Substitutions in a minibinder against a DUF5615 family PIN-like protein

The target is a DUF5615 family PIN-like protein from an unclassified Novosphingobium.

Target sequence: MKFLLDVHIGLRIAQALTDAGHDVLRAVLVCPTDSDAEHIERARAEDRILISEDSDFSDLIFAMGHEPPPALIYIRCDPFEQEAIIKALLEVIEDDRLAGHVAVVTTNQVRFRRFPGHDRRADPWETSQG

Starting binder, 87 residues: SFEEELRAKQEKELARDKPMLTKLFYRAKKAKAYDLMDKIRDLQSELPEAAKEGDLGEMKKMIQDLEKNIKEVEKEVEEKEKEAAAQ

Folding the sequences together gives this model.
């Protein structure tokens, strides 16, 4: 899978995703001064799942109408619980609900919220056979 | 006993250092010092083992160096904000 990690996402998370065989782009290394909107557009244009610890990305998509990336993972965890965050991330990225949604990750649970304009008929669990 | 006194000292030093690292982390985040945020995460994860091994002197020096580096970055940010506000 392909990811764009916001500037606040640290090396341990980046390394864990790379070690799991994913294509990881770190904003802190390649575009540290880009705006949140520029990060969303890069993630969308390059087909990357955006990972962040900041609610501003959700606000840009849900309130301001920015075209979303393939998915957004919004981490709301204690930043010192890196191993628990990594475990939760590795589970979330395998979840069929992620595409076209924001996954809000906390220590105990993940909640999914559909992007504005995401066609529910595109979700595997929404398609019923005749 | 000596072992009980050593453990009590280690627990006291941990109780002091963890809140300080948390404060330094959010100062670094506000200053956009992302490399310092990584160093603070690493140091926080190593702190319990350093306390058990009695190696907290070296960790204390690293915390002091981190605070100095954060102060330097904060000065640069403050100077840039003053320049921007003077427009």
């Amino acid at each position: 899978m392909k990811f764009l990690l916001d500037v606040h996402i640290g090396l341990r998370i980046a390394q864990a995703l790379t070690d799991a065989g994913h294509d990881v782009l770190r904003a802190v290394l390649v575009c540290p001064t880009d705006s949140d909107a520029e990060h969303i557009e890069r993630a969308r244009a390059e087909d990357r799942i955006l990972i962040s610890e900041d609610s501003d990305f959700s606000d840009l998509i849900f309130a301001m109408g920015h075209e979303p990336p393939p998915a957004l993972i919004y981490i709301r965890c204690d930043p010192f619980e890196q191993e628990a965050i990594i475990k939760a991330l590795l589970e979330v990225i395998e979840d069929d609900r992620l595409a076209g949604h924001v996954a809000v990750v906390t220590t105990n649970q993940v909640r999914f919220r559909r992007f504005p304009g995401h066609d529910r008929r595109a979700d595997p669990w929404e398609t019923s056979q005749g | 006993s000596f072992e009980e006194e050593l453990r009590a000292k280690q627990e006291k030093e941990l109780a002091r250092d963890k809140p300080m690292l948390t404060k330094l982390f959010y100062r670094a985040k506000k200053a956009k010092a992302y490399d310092l945020m990584d160093k603070i995460r690493d140091l926080q994860s190593e702190l319990p083992e350093a306390a058990k091994e009695g190696d907290l002197g070296e960790m204390k020096k690293m915390i002091q160096d981190l605070e100095k580096n954060i102060k330097e970055v904060e000065k640069e940010v403050e100077e840039k904000e003053k320049e921007a506000a003077a427009q």

Nothing here rests on measurement; every structure and every effect on binding is a prediction.

The first candidate is Gln44Ala, in the binder's second helix, where the glutamine lies against the target's Phe80. Predicted binding is better than that of the starting design, so this becomes the current lead. Ala44 touches both Pro79 and Phe80 of that target loop. The binder's Lys18 and Leu21 take over from Phe25 and Ile40 around the Phe80 ring, and its Arg41 gains a salt bridge to the target's Glu53. A small nonpolar side chain probably lets the loop settle more snugly.

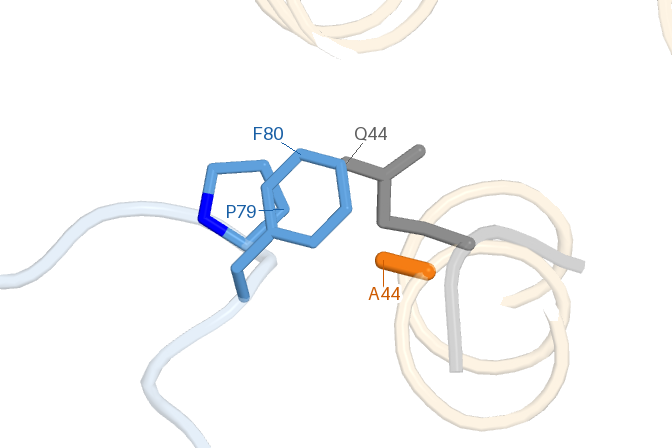
Gln44Ala beside the target's Pro79 and Phe80, with the old side chain in gray, the new one in orange and target residues in blue. Each close-up shows one of several predicted models, with close polar atoms joined by dashes; some don't hold up in repeat predictions, and the text doesn't count them.

Next is Ala44Met, replacing the methyl group that meets the target's Pro79 and Phe80. Recognition of the target should continue about unaltered, and alanine stays. Methionine touches only Phe80, which trades the binder's Lys18 and Leu21 for Thr22 and Phe25, and the Arg41 salt bridge to the target's Glu53 goes. A flexible nonpolar chain seems able to offset what it disrupts.

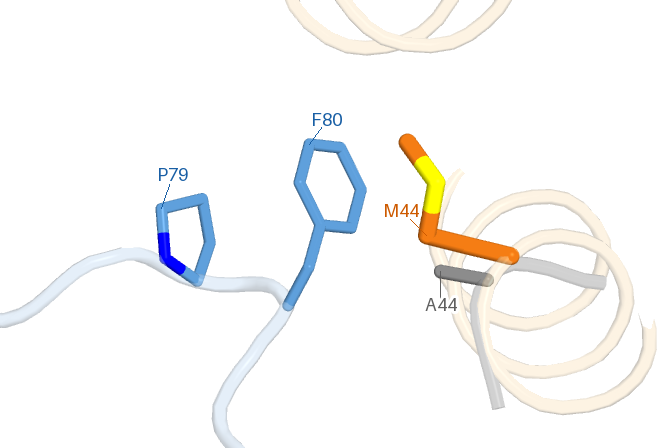
Ala44Met with the target's Pro79 and Phe80.

Tyr34Trp changes a second-helix residue that rests on the target's Val7, His8 and Val28. Compared with the current lead, it shows essentially no change in predicted affinity and is not kept. Tryptophan covers the same residues, suggesting that either aromatic suits this largely nonpolar patch and that the tyrosine hydroxyl is dispensable.

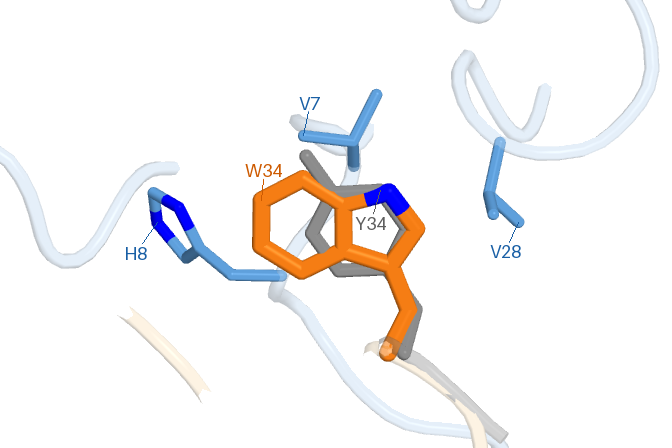
Tyr34Trp with the target's Val7, His8 and Val28.

Arg41Val replaces a second-helix arginine that hydrogen bonds to the backbone of the target's His8, pairs with Glu53 and leans on Pro79 and Gln82. Computed affinity goes down, so arginine stays. Valine touches the target's Phe80 and Gln82, and the binder's Phe25 and Ile40 return to Phe80, but Met37 leaves the target's His8. The likely problem is that extra nonpolar contact cannot replace the polar links made by a long, positively charged side chain.

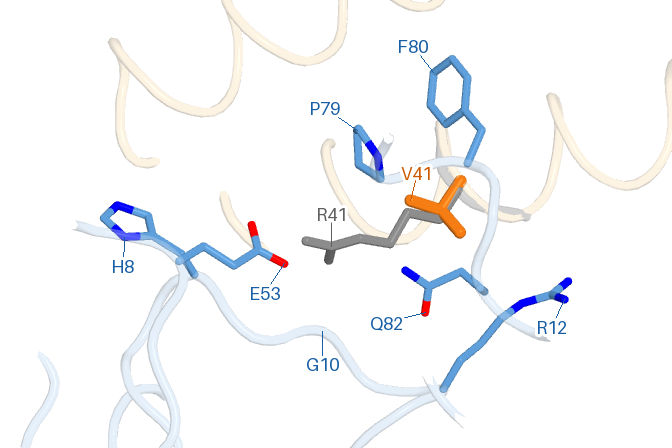
Arg41Val among the target's His8, Gly10, Arg12, Glu53, Pro79, Phe80 and Gln82.

Leu21Pro falls in the binder's first helix, where leucine sits against the target's Phe80. With it in the sequence, affinity is expected to be far lower, and it is dropped. The complex cannot be modelled reliably, so there are no new contacts to read. Proline lacks a backbone NH and may distort the helix while also removing the leucine's packing.

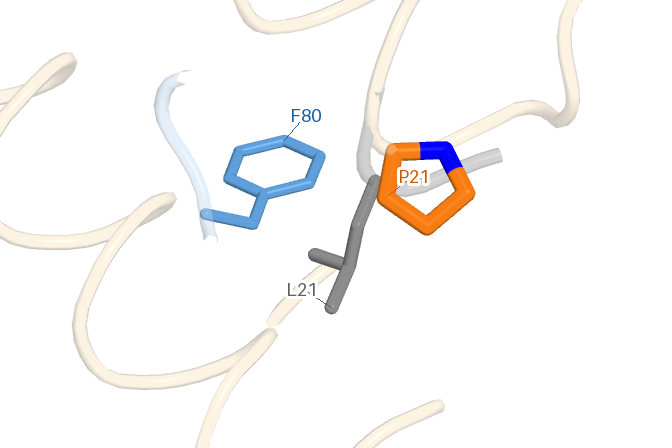
Leu21Pro near the target's Phe80.

Glu79Lys reverses a charge in the binder's third helix, at a residue with no stable target contact. In the modelled complex this is an affinity-neutral change, and it is left out. Lysine makes no lasting contact either, so the charge is probably too remote to matter.

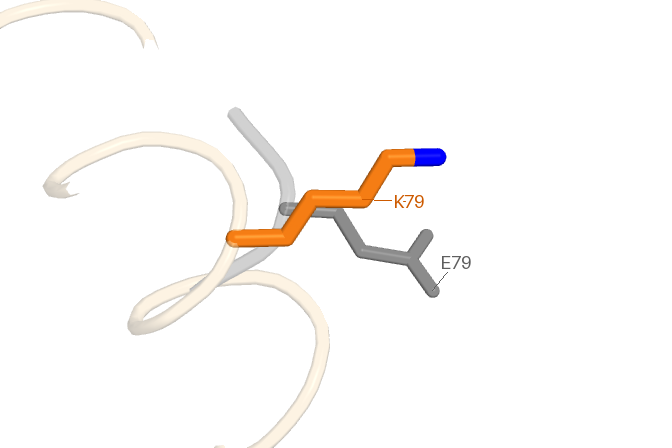
Glu79Lys, with no target residue close enough to draw.

Phe2Pro sits at the very start of the binder's first helix, where phenylalanine does not engage the target. Predicted binding is on par with the current lead, which is unchanged. Proline is also clear of the target. Unlike position 21, this site is in a helix's opening turn, where the missing NH usually costs little.

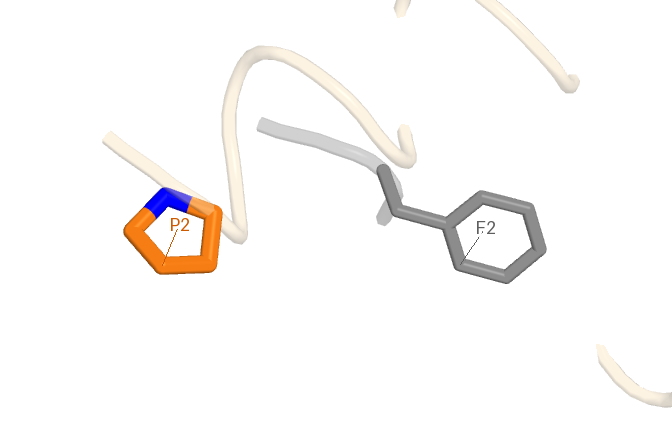
Phe2Pro, with the old binder laid onto the new pose and no target residue close enough to draw.

Lys18Arg alters a first-helix lysine that flanks the target's Phe80. Should it be made, recognition is predicted to stay much the same, so lysine remains. Arginine keeps that contact and adds a salt bridge to the target's Asp78. Such pairs often bring little net gain when water competes for both charges, which may be the case here.

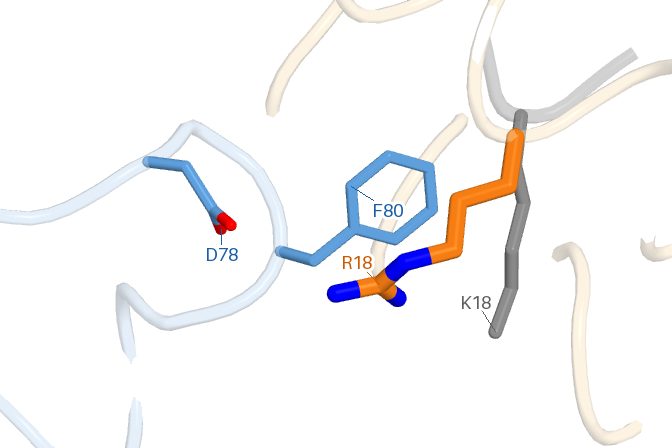
Lys18Arg with the target's Asp78 and Phe80.

Lys29Thr changes another first-helix lysine, this one lying against the target's His8. Relative to the current lead, the candidate shows a predicted loss of affinity and is set aside. Threonine only grazes His8. The binder's Arg41 loses the target's Glu53 and Pro79, while the target's Phe80 swaps Lys18 for Phe25 and Ile40. Lysine's reach probably helps hold the binder in position, and threonine is also less comfortable in a helix.

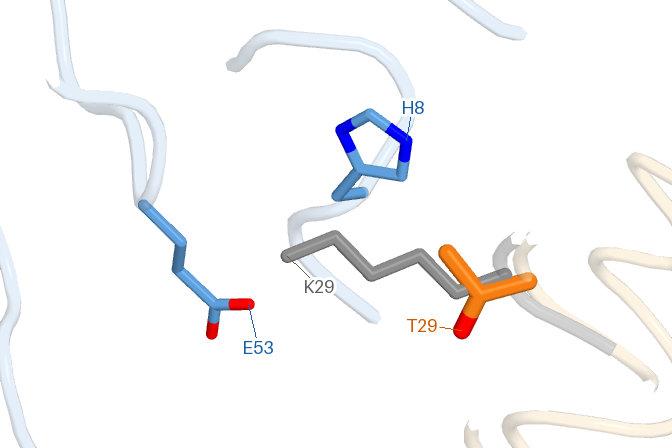
Lys29Thr with the target's His8 and Glu53.

Met37Thr is in the second helix, where methionine also rests on the target's His8. The computed affinity falls, and methionine is retained. Threonine has no consistent target contact, and a new salt bridge from the binder's Lys29 to the target's Glu53 does not make up the difference. As at position 29, a short branched side chain appears to leave His8 poorly covered.

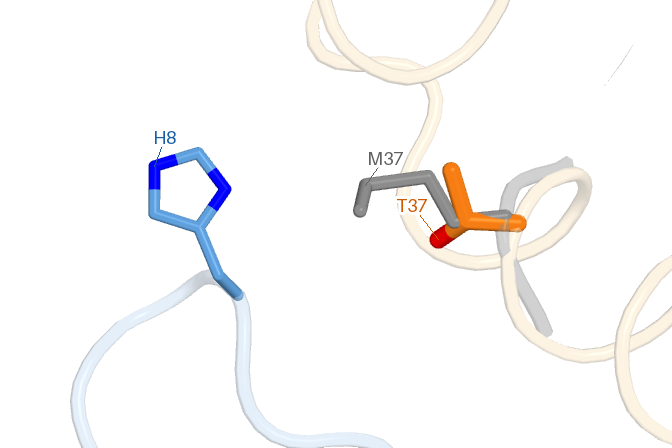
Met37Thr with the target's His8.

Pro48Val replaces a proline within the second helix that makes no regular contact with the target. Once valine is in, predicted affinity is higher, and this candidate becomes the current lead, carrying Gln44Ala/Pro48Val. Valine only brushes the target's Phe80, which hardly explains the gain. More plausibly, restoring a backbone NH steadies the stretch of helix that faces this ring.

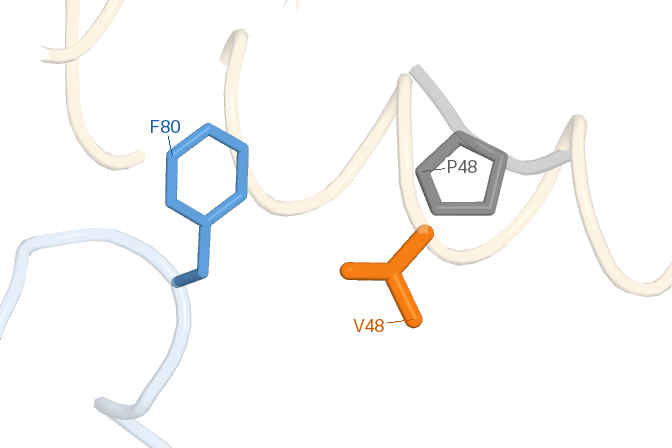
Pro48Val near the target's Phe80.

Leu47His changes the neighboring binder residue, a leucine in contact with the target's Phe80. For the modelled complex this is an affinity-enhancing change, so the current lead now carries Gln44Ala/Leu47His/Pro48Val. Histidine touches the same residue. Its flat ring may fit the phenylalanine better, but the contacts alone do not account for the result.

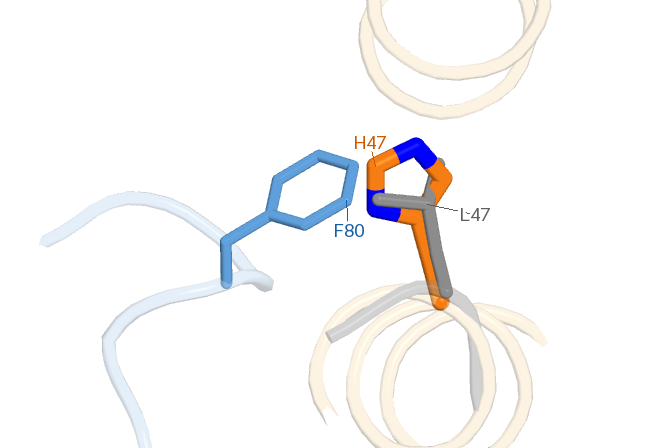
Leu47His with the target's Phe80.

Ala44Leu returns to the binder alanine that meets the target's Pro79 and Phe80. Binding is predicted to be far worse than that of the current lead, so alanine stays. Leucine touches only Phe80. The binder's Arg41 loses Pro79 and its His47 loses Phe80, although Ile40 gains Phe80 and Lys18 pairs with the target's Asp78. Since methionine was tolerated, size alone is an unlikely explanation. Leucine's branched shape may crowd the loop, though methionine was tried before positions 47 and 48 changed.

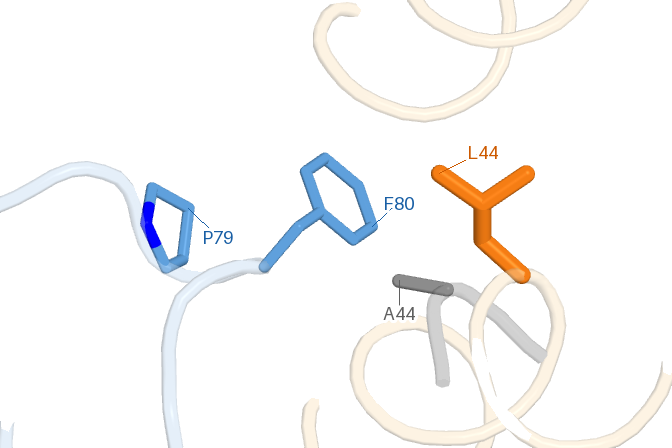
Ala44Leu with the target's Pro79 and Phe80.

Ser45Asn replaces a second-helix serine that hydrogen bonds to the target's Arg12. With this substitution, recognition is expected to carry on largely as before, and serine is kept. Asparagine lies against Arg12 without the hydrogen bond, suggesting that the bond is worth little or that the added contact compensates.

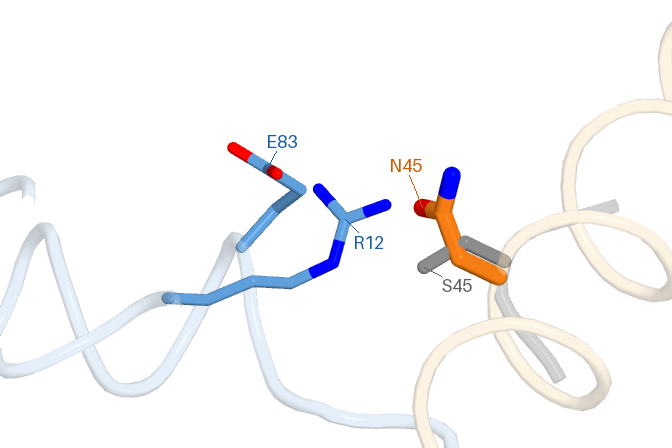
Ser45Asn with the target's Arg12 and Glu83.

Phe25Leu swaps out a first-helix ring that sits on the target's Pro79. Against the current lead, it shows a large loss of predicted affinity and is discarded. Leucine touches both Pro79 and Phe80, and the binder's Lys18 pairs with the target's Asp78, but Ala44 loses Pro79 and His47 loses Phe80. Aromatic faces pack well against proline, and this one probably positions the target loop for the second helix.

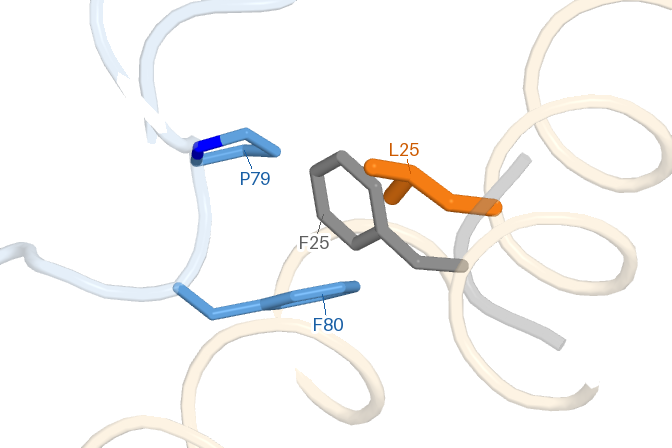
Phe25Leu with the target's Pro79 and Phe80.

Phe2Pro comes up again, now on the current lead with its three substitutions, where the binder's Phe2 still has no target partner. Computed affinity is flat, and the substitution is not adopted. Proline again stays out of contact, consistent with this end of the binder contributing little.

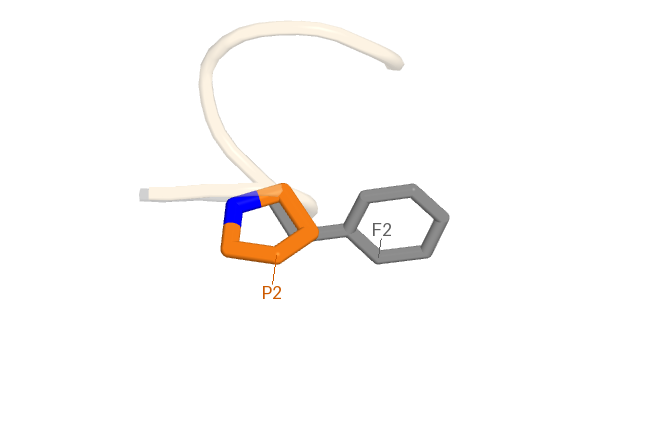
Phe2Pro, with no target residue near enough to show.

Tyr34Trp is also tried on this background, with the binder's tyrosine still on the target's Val7, His8 and Val28. Once it is in, affinity is predicted to be about unchanged, so tyrosine stays. Tryptophan keeps the same partners, while the binder's Lys29 slips off His8. That contact is apparently expendable here, so the earlier Lys29Thr result may owe more to the accompanying shifts or to threonine itself.

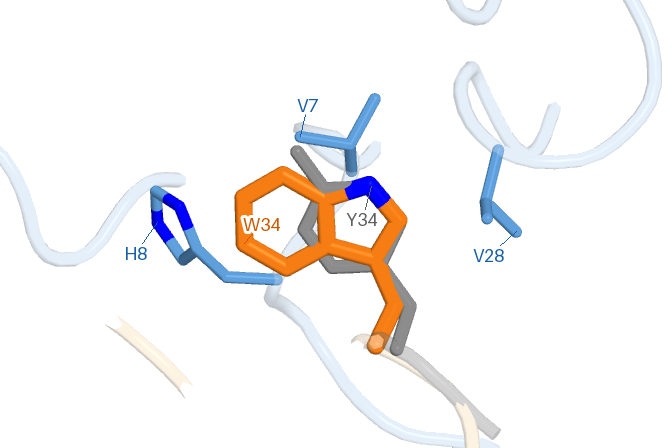
Tyr34Trp against the target's Val7, His8 and Val28.

Tyr26Phe removes the hydroxyl from a first-helix tyrosine that just skims the target's Cys77 and Asp78. In the predicted complex it is affinity-neutral, and it is not carried forward. Phenylalanine makes no persistent target contact, so that marginal touch probably adds little.

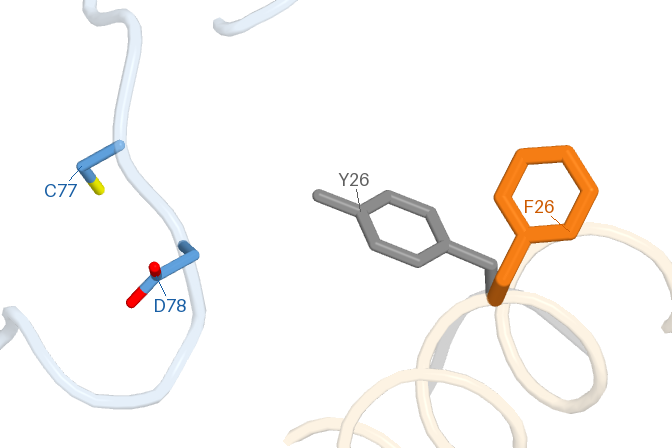
Tyr26Phe near the target's Cys77 and Asp78.

The best design overall is Gln44Ala/Leu47His/Pro48Val. It is predicted to bind far better than the starting design, and its interface is modelled with confidence.

Final sequence: SFEEELRAKQEKELARDKPMLTKLFYRAKKAKAYDLMDKIRDLASEHVEAAKEGDLGEMKKMIQDLEKNIKEVEKEVEEKEKEAAAQ

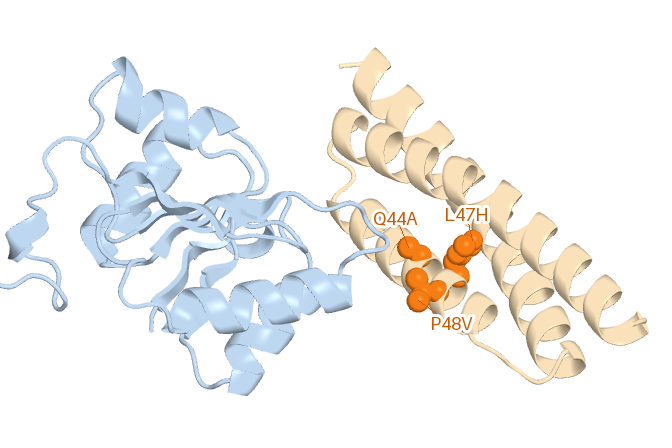
The whole final complex, with the target in pale blue, the binder in pale orange and side chains that differ from the start as orange spheres.

What the predictions favor, above all, is a close fit around the target's Pro79 and Phe80. On the binder, that means phenylalanine at 25 for the proline, alanine at 44 touching both residues, and histidine at 47 and valine at 48 beside the phenylalanine ring. Leu21 and a lysine or arginine at 18 complete the surround.

Around the target's His8, the predictions favor long side chains: lysine at binder position 29, methionine at 37, and arginine at 41, which reaches both the His8 backbone and Glu53. Tyrosine or tryptophan at 34 covers the target's Val7, His8 and Val28, and either serine or asparagine at 45 suits its Arg12. The binder's Asp38 pairs with the target's Arg26 and hydrogen bonds to the Leu11 backbone, and Asp42 pairs with Arg12, but neither aspartate was varied, so their importance is untested.

The predictions argue against proline within the contact helices at 21 or 48, leucine at 25 or 44, and short branched residues at 29, 37 or 41. The substitutions tried at binder positions 2, 26 and 79 make little predicted difference. An extra salt bridge to the target's Asp78 is also a poor guide, since no candidate that gains one is predicted to bind better.